The binder covered a surface of its target, a GIY-YIG domain-containing protein from Fibrobacter, where strands meet helices and loops. Tyrosine, leucine and phenylalanine side chains formed a hydrophobic patch there, accompanied by glutamates and accessible backbone groups. The binder, a nanobody, met this surface with its framework and all three complementarity-determining loops (CDRs).

Target sequence: MNNNYYVYILTNKYKTVFYTGVTNDLYRRTLEHKMKVNDGFSEKYNADCLVYYELFFNITDAIKREERLKRWKRKWKMELIEKFNPQWKDLFEEIGDACSVAGMTV

Starting nanobody: QVQLQESGGGLVQPGGSLRLSCAASGTFRLKGLLGWYRQAPGKERELVASINRVDDPKYAESVEGRFTISRDNVKNTLYLQMNSLKPEDTAMYYCRDLIRNSWGQGTQVTVSS

A model of the two together, with the target as the first chain:
Amino acid sequence: MNNNYYVYILTNKYKTVFYTGVTNDLYRRTLEHKMKVNDGFSEKYNADCLVYYELFFNITDAIKREERLKRWKRKWKMELIEKFNPQWKDLFEEIGDACSVAGMTV
Amino acid sequence: QVQLQESGGGLVQPGGSLRLSCAASGTFRLKGLLGWYRQAPGKERELVASINRVDDPKYAESVEGRFTISRDNVKNTLYLQMNSLKPEDTAMYYCRDLIRNSWGQGTQVTVSS
């Protein structure tokens, strides 16, 4: 399989909820969280800000990473995110810039 | 959609070096997660190097230690420095914005023994 795989972390405004997932389409998955507050566990806490993503060349490594991150303590997740995204930006805005330049999304 | 353009490919002897460039046209900014792919004849495209928003690189095992990916934010250009080239590195090389799913046209690298 030559598809790219992403482990990602969403959070809410107050950084009190962290949702970890795996996807092969980071833009679409993040948009789904934002538009519907995803039917999963993030809907109650409004975790729709993309604060971390990590590329994997194969699905097995991505799944192992996701499982490990889900077990991490909140403090360790925050440290990981602060190295990757020190300003805690919603990284979906970077993706949104590309969609505006490249024309319509889906 | 022609937003990305690769250059710097060519014919080189084994052990040689090439530096590939990927430029974006117009207002398309090379930021976020970027990568270089290659496709040898009869094979699927494979990711060989990526660089994330904080300039941390990842490499496929086949090129680790020989290739270096980098980005120049002022020039809005992505690079792939390819050293110690081997015949198995012969392929069409593409740059890609992995988040936005944008591809370049490709540049041919041929390593002849």
């Amino acid at each position: 399989m030559n598809n790219n795989y992403y482990v990602y972390i969403l959070t809410n405004k107050y950084k009190t909820v962290f949702y970890t997932g795996v996807t092969n389409d980071l833009y679409r998955r993040t948009l789904e969280h934002k538009m519907k507050v995803n039917d999963g566990f993030s809907e109650k806490y409004n975790a729709d800000c993309l604060v971390y993503y990590e590329l994997f060349f194969n699905i097995t490594d991505a799944i192992k990473r996701e499982e490990r991150l889900k077990r991490w303590k909140r403090k360790w997740k925050m440290e990981l995110i602060e190295k990757f995204n020190p300003q805690w930006k919603d990284l979906f805005e970077e993706i949104g810039d590309a969609c505006s330049v490249a024309g319509m999304t889906v | 959609q022609v937003q990305l353009q690769e250059s710097g490919g060519g014919l080189v002897q084994p052990g040689g070096s090439l530096r590939l460039s990927c430029a974006a046209s117009g207002t398309f900014r090379l930021k976020g997660l970027l990568g270089w792919y290659r496709q040898a004849p009869g094979k699927e495209r494979e990711l060989v190097a990526s660089i994330n928003r904080v300039d941390d690189p990842k490499y496929a095992e086949s090129v680790e230690g020989r290739f270096t990916i980098s980005r120049d934010n002022v020039k809005n250009t992505l690079y792939l420095q390819m050293n110690s080239l081997k015949p198995e590195d012969t392929a069409m090389y593409y740059c890609r914005d992995l988040i936005r799913n944008s591809w370049g046209q490709g540049t041919q690298v041929t390593v002849s023994s």

All structures and outcomes here are computed predictions, untested by experiment. Numbering runs sequentially along each chain and follows no antibody scheme. Every swap was made in the binder, on the best design so far.

## Variant 1: R53->I

R53 in CDR2 lay against target F84 and L91, hydrogen-bonded to the F84 backbone and formed a salt bridge with E94. With R53->I, the predicted hold was neither tighter nor looser. Isoleucine kept only the hydrophobic contacts, and the binder shifted, gaining contacts through its L47 and N52 that may have offset the losses. The swap was not kept.

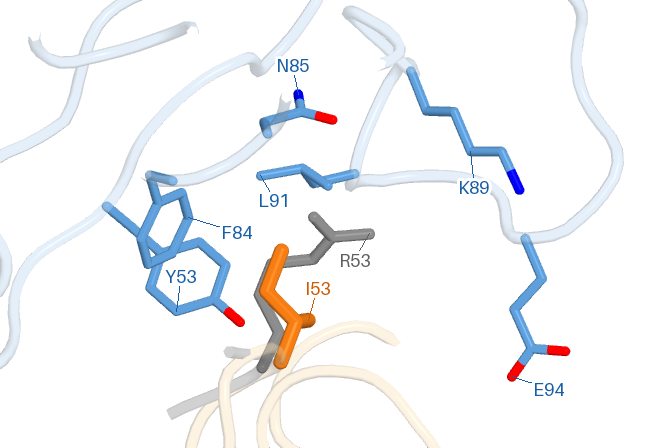
R53->I, with the old side chain gray, the new one orange and target residues, including F84, L91 and E94, blue. These views use one predicted model apiece and draw its polar contacts as dashes; some don't hold up in repeat predictions, and the text doesn't count them.

## Variant 2: F28->I

F28 in CDR1 had no lasting contact with the target. The F28->I variant was predicted to perform on par with the starting design, which was retained. Isoleucine found no partner either.

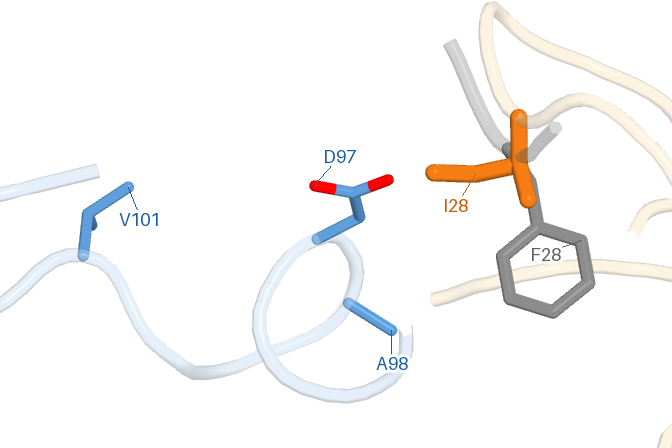
F28->I with target D97, A98 and V101.

## Variant 3: N101->S

N101 in CDR3 also lacked a consistent partner. With N101->S swapped in, the nanobody ended up a stronger predicted binder, and the swap was carried forward. Serine made no lasting contact itself, but binder R53 now rested against target E94, and binder R100 against target I95 and G96. The smaller residue may have let the loop settle differently.

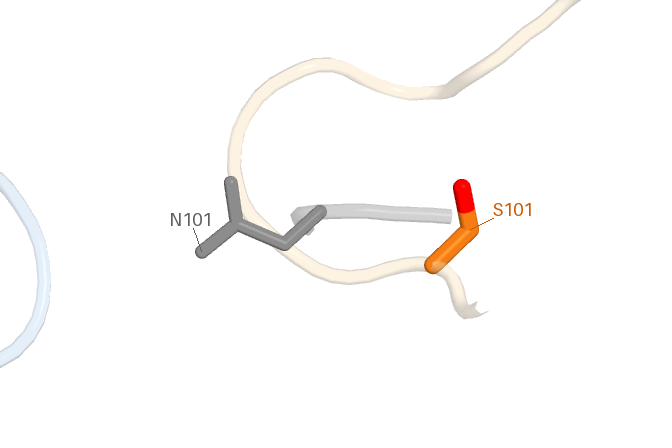
N101->S, with no target residue near enough to draw.

## Variant 4: G32->Y

Next came G32->Y, at a CDR1 glycine that grazed target Y53 and E94. The prediction was essentially unchanged binding, so glycine stayed. Tyrosine leaned on E94 while binder R100 lost target I95 and G96, perhaps an even trade.

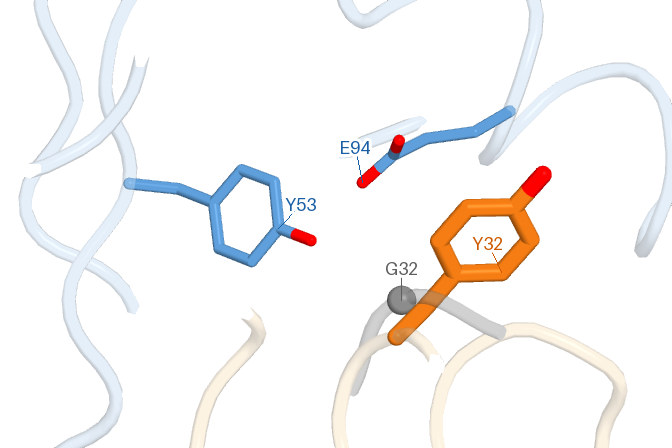
G32->Y with target Y53 and E94.

## Variant 5: L33->E

L33 in CDR1 nestled against target Y6 and Y53. Taken alone, L33->E was predicted to bind less tightly than the best design so far. Glutamate touched only Y53, and its charge probably suited this aromatic patch poorly.

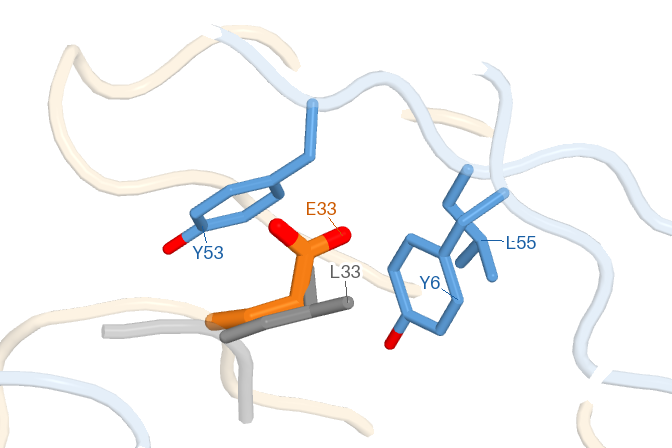
L33->E with target Y6, Y53 and L55.

## Variant 6: K31->R/N52->V

The change was K31->R/N52->V, where K31 in CDR1 had no regular partner and N52 in CDR2 touched target F84. The predicted hold was far looser. No reliable binding arrangement emerged, so contacts could not explain the loss, and neither swap could be singled out.

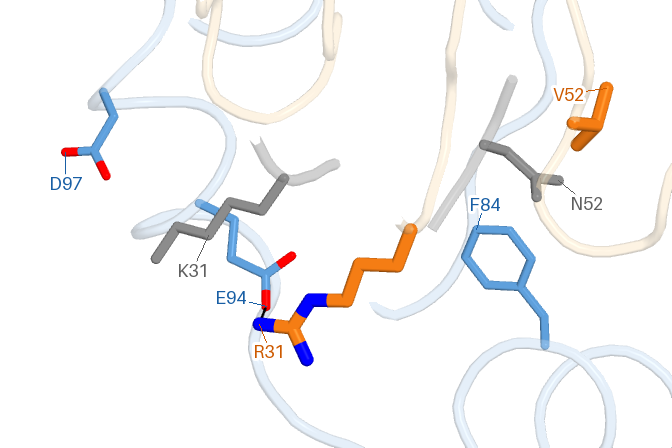
K31->R/N52->V with target F84, E94 and D97.

## Variant 7: K58->W

K58 in CDR2 formed a salt bridge with target E54 and a hydrogen bond to the L55 backbone. The K58->W variant was predicted to perform far worse than the best design so far. Tryptophan found no stable contact, and the binder shifted, pulling its L33 and Y37 from their partners. A bulky, neutral ring probably could not replace lysine's charged tip at this strand.

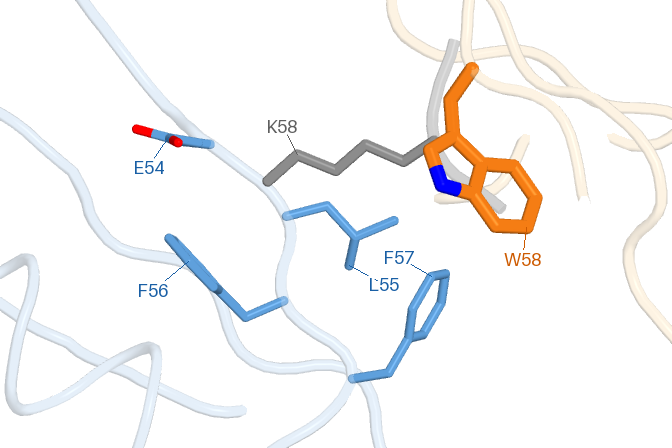
K58->W with target E54, L55, F56 and F57.

## Variant 8: F28->Y

In the best design so far, F28 rested on target A98. Swapping in F28->Y left predicted binding about the same, and phenylalanine stayed. Tyrosine only brushed A98, suggesting that this contact mattered little.

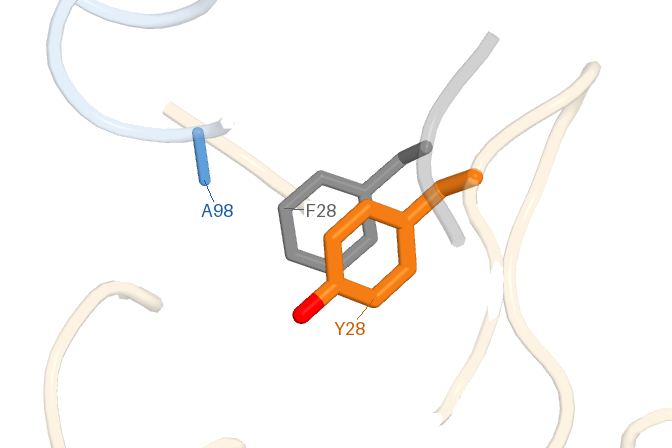
F28->Y with target A98.

## Variant 9: R53->K/V54->T

R53->K/V54->T altered two CDR2 residues touching target F84, with R53 also reaching L91 and E94. The prediction was sharply reduced binding, and the binder could not be placed reliably. Keeping the positive charge was not enough in this pair, though either swap could have been responsible.

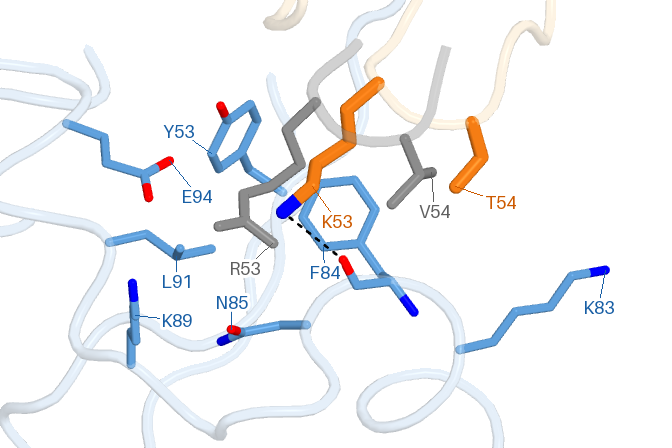
R53->K/V54->T with target F84, L91, E94 and their neighbours.

## Variant 10: R53->V

R53->V removed the same arginine from target F84, L91 and E94. Taken alone, it was expected to bind far less tightly than the best design so far. No dependable structure showed why valine fared so differently from isoleucine, which is slightly larger and had been tried before N101->S.

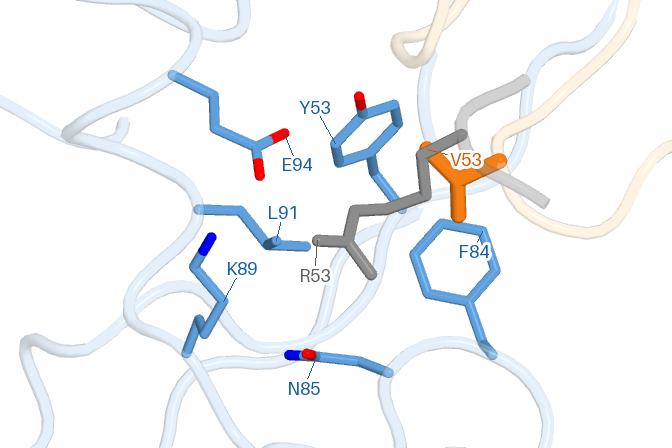
R53->V with target F84, L91, E94 and their neighbours.

## Variant 11: N52->Y/L98->V

N52 lay against target F84, and L98 in CDR3 against target L55. With N52->Y/L98->V, the computed hold was far looser, and the binder's placement was uncertain. Tyrosine may have crowded F84, or valine may have fallen short of L55, but the swaps were not separated.

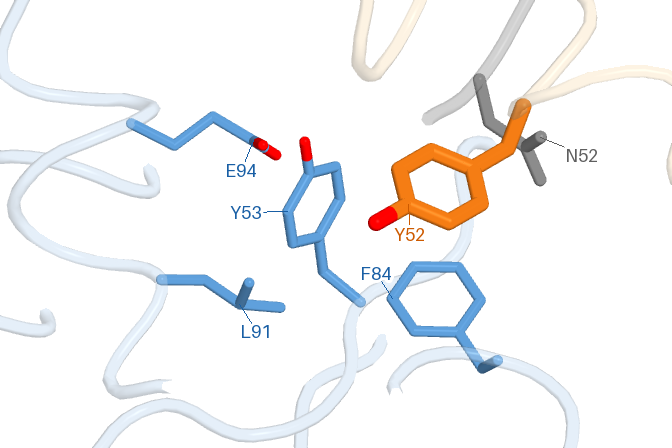
N52->Y with target Y53, F84, L91 and E94.

## Variant 12: N52->P/R53->K

N52 and R53 both touched target F84, and R53 also engaged L91 and E94. The N52->P/R53->K variant was predicted to perform far worse than the best design so far. There was no trustworthy complex to inspect. Proline might have distorted CDR2, or lysine might have lacked arginine's reach.

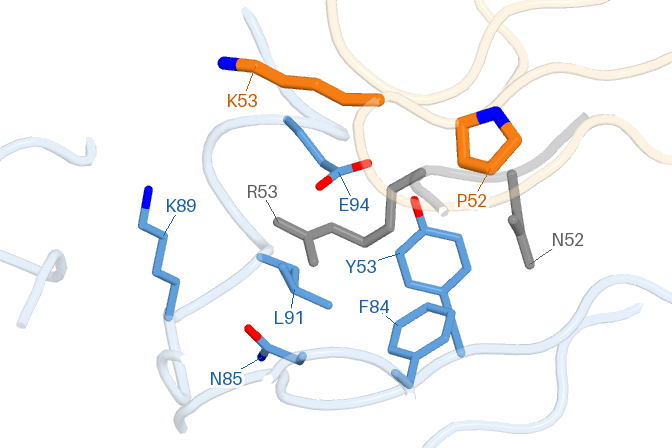
N52->P/R53->K with target F84, L91, E94 and their neighbours.

## Variant 13: F28->I

F28->I returned, now in a design where F28 touched target A98. The nanobody ended up with predicted binding much like that of the best design so far, and the swap was set aside. Isoleucine lost A98, while the backbone of binder L98 gained a hydrogen bond to target Y6. Position 28 again seemed peripheral.

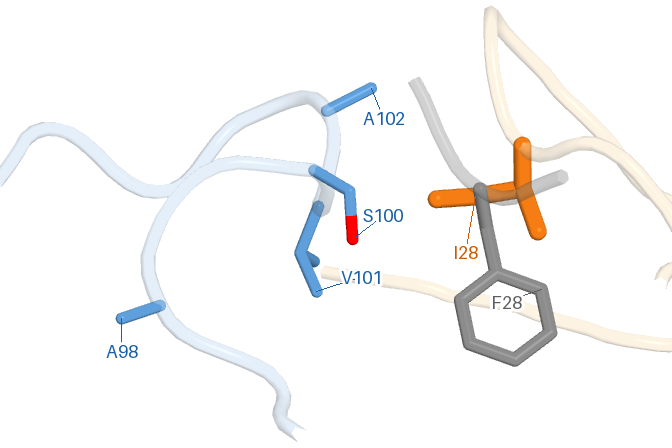
F28->I with target A98, S100, V101 and A102.

## Variant 14: L33->V

L33->V shortened the side chain lying against target Y6 and Y53. The prediction was greatly reduced binding. Valine touched Y53 and L55 but missed Y6, as glutamate had. Hydrophobicity alone was apparently insufficient, and leucine's length and shape probably mattered.

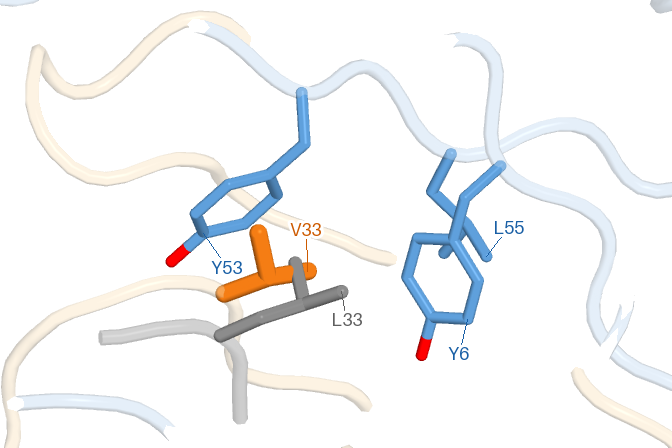
L33->V with target Y6, Y53 and L55.

## Variant 15: L33->F/R53->E

L33 met target Y6 and Y53, while R53 met F84, L91 and E94. Taken together, the swaps L33->F/R53->E were expected to leave the nanobody bound far less tightly. No credible arrangement was found. Glutamate could have repelled target E94, and phenylalanine could have been too bulky, but neither effect was isolated.

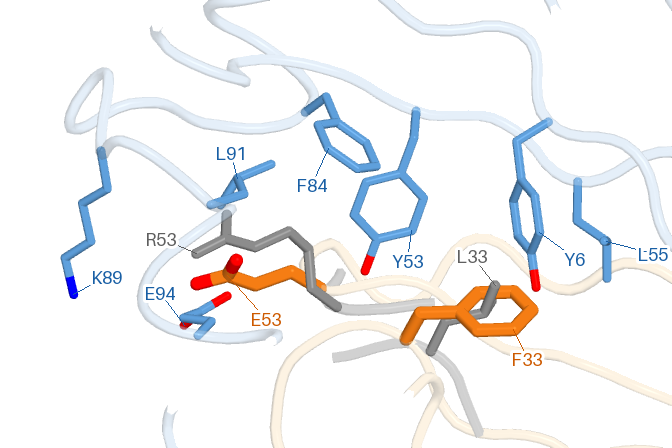
L33->F/R53->E with target residues including Y6, Y53, F84 and E94.

## Variant 16: I99->L

The change was I99->L, at a CDR3 residue then touching only target I95. The predicted hold was tighter, and the swap was kept alongside N101->S. Leucine reached target Y6, L26, Y53 and I95, and its backbone hydrogen-bonded to that of G96. Binder S101 also gained hydrogen bonds to target D97. Branching one carbon farther from the backbone probably fitted this hydrophobic cluster better.

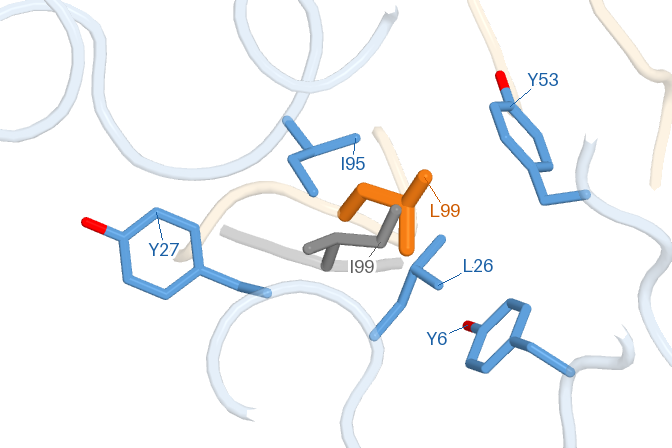
I99->L with target Y6, L26, Y27, Y53 and I95.

## Variant 17: R53->S

R53 still engaged target F84, L91 and E94. The R53->S variant was predicted to perform worse than the best design so far. Serine merely grazed F84, and a new hydrogen bond from binder R100 to the target's E94 backbone apparently did not repay the lost packing and polar contacts.

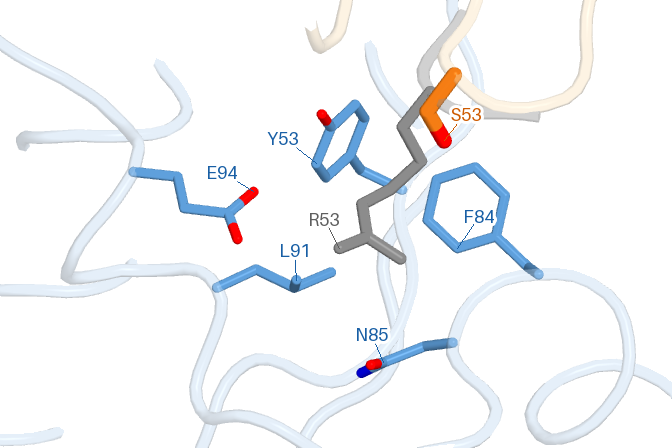
R53->S with target F84, L91, E94 and their neighbours.

## Variant 18: D56->I/L98->I

D56 in CDR2 had no persistent contact, while L98 rested on target L55. With D56->I/L98->I swapped in, the nanobody ended up a stronger predicted binder, and both swaps were kept. I56 found no partner, and I98 stayed on L55. Binder L47 gained contact with L55, while binder L33 lost target Y6 and binder Y37 lost its hydrogen bond to target N4. These contacts did not clearly explain the gain, and neither swap could be credited alone.

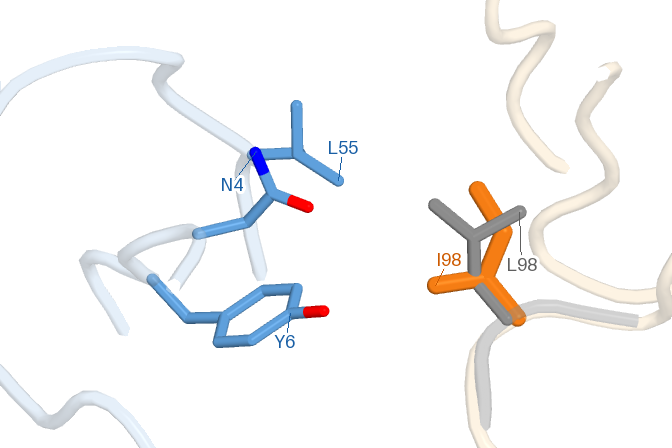
L98->I with target N4, Y6 and L55.

## What the predictions favor

The best design overall carried D56->I/L98->I/I99->L/N101->S. It had a confidently modelled interface and was predicted to bind far better than the start.

Final sequence: QVQLQESGGGLVQPGGSLRLSCAASGTFRLKGLLGWYRQAPGKERELVASINRVDIPKYAESVEGRFTISRDNVKNTLYLQMNSLKPEDTAMYYCRDILRSSWGQGTQVTVSS

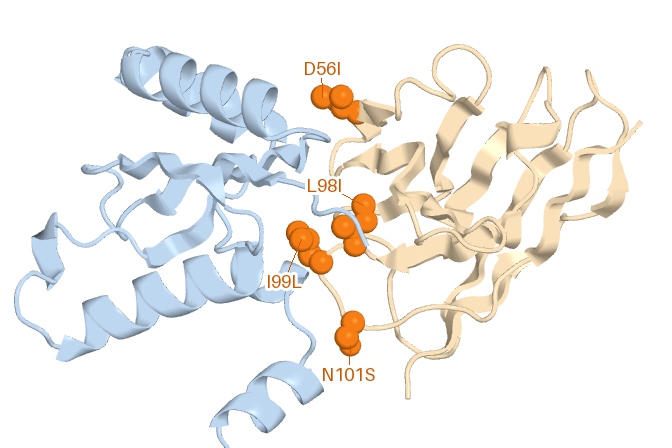
The whole final complex, with the target pale blue, the binder pale orange and side chains that differ from the start as orange spheres.

On the target's hydrophobic patch, the predictions favored aliphatic side chains of particular shapes: leucine at binder position 99 against target Y6, L26, Y53 and I95, and leucine at 33 against Y53 and L55. Isoleucine or leucine at binder position 98 covered target L55, while framework L47 and A60 covered target F57.

Around that patch they favored long, positive side chains, with binder K58 pairing with target E54 and binder R53 with target E94, each also hydrogen-bonding to target backbone. Binder N52, R53 and V54 together surrounded target F84. Small, polar serine suited binder position 101, ultimately bonding to target D97. Positions 28 and 32 tolerated the swaps tried without benefit.

The predictions argued against glutamate or valine at binder position 33, tryptophan at 58 and short side chains at 53, where only isoleucine matched arginine. They also counselled caution across positions 52 to 54, since every double swap involving that stretch greatly weakened computed binding.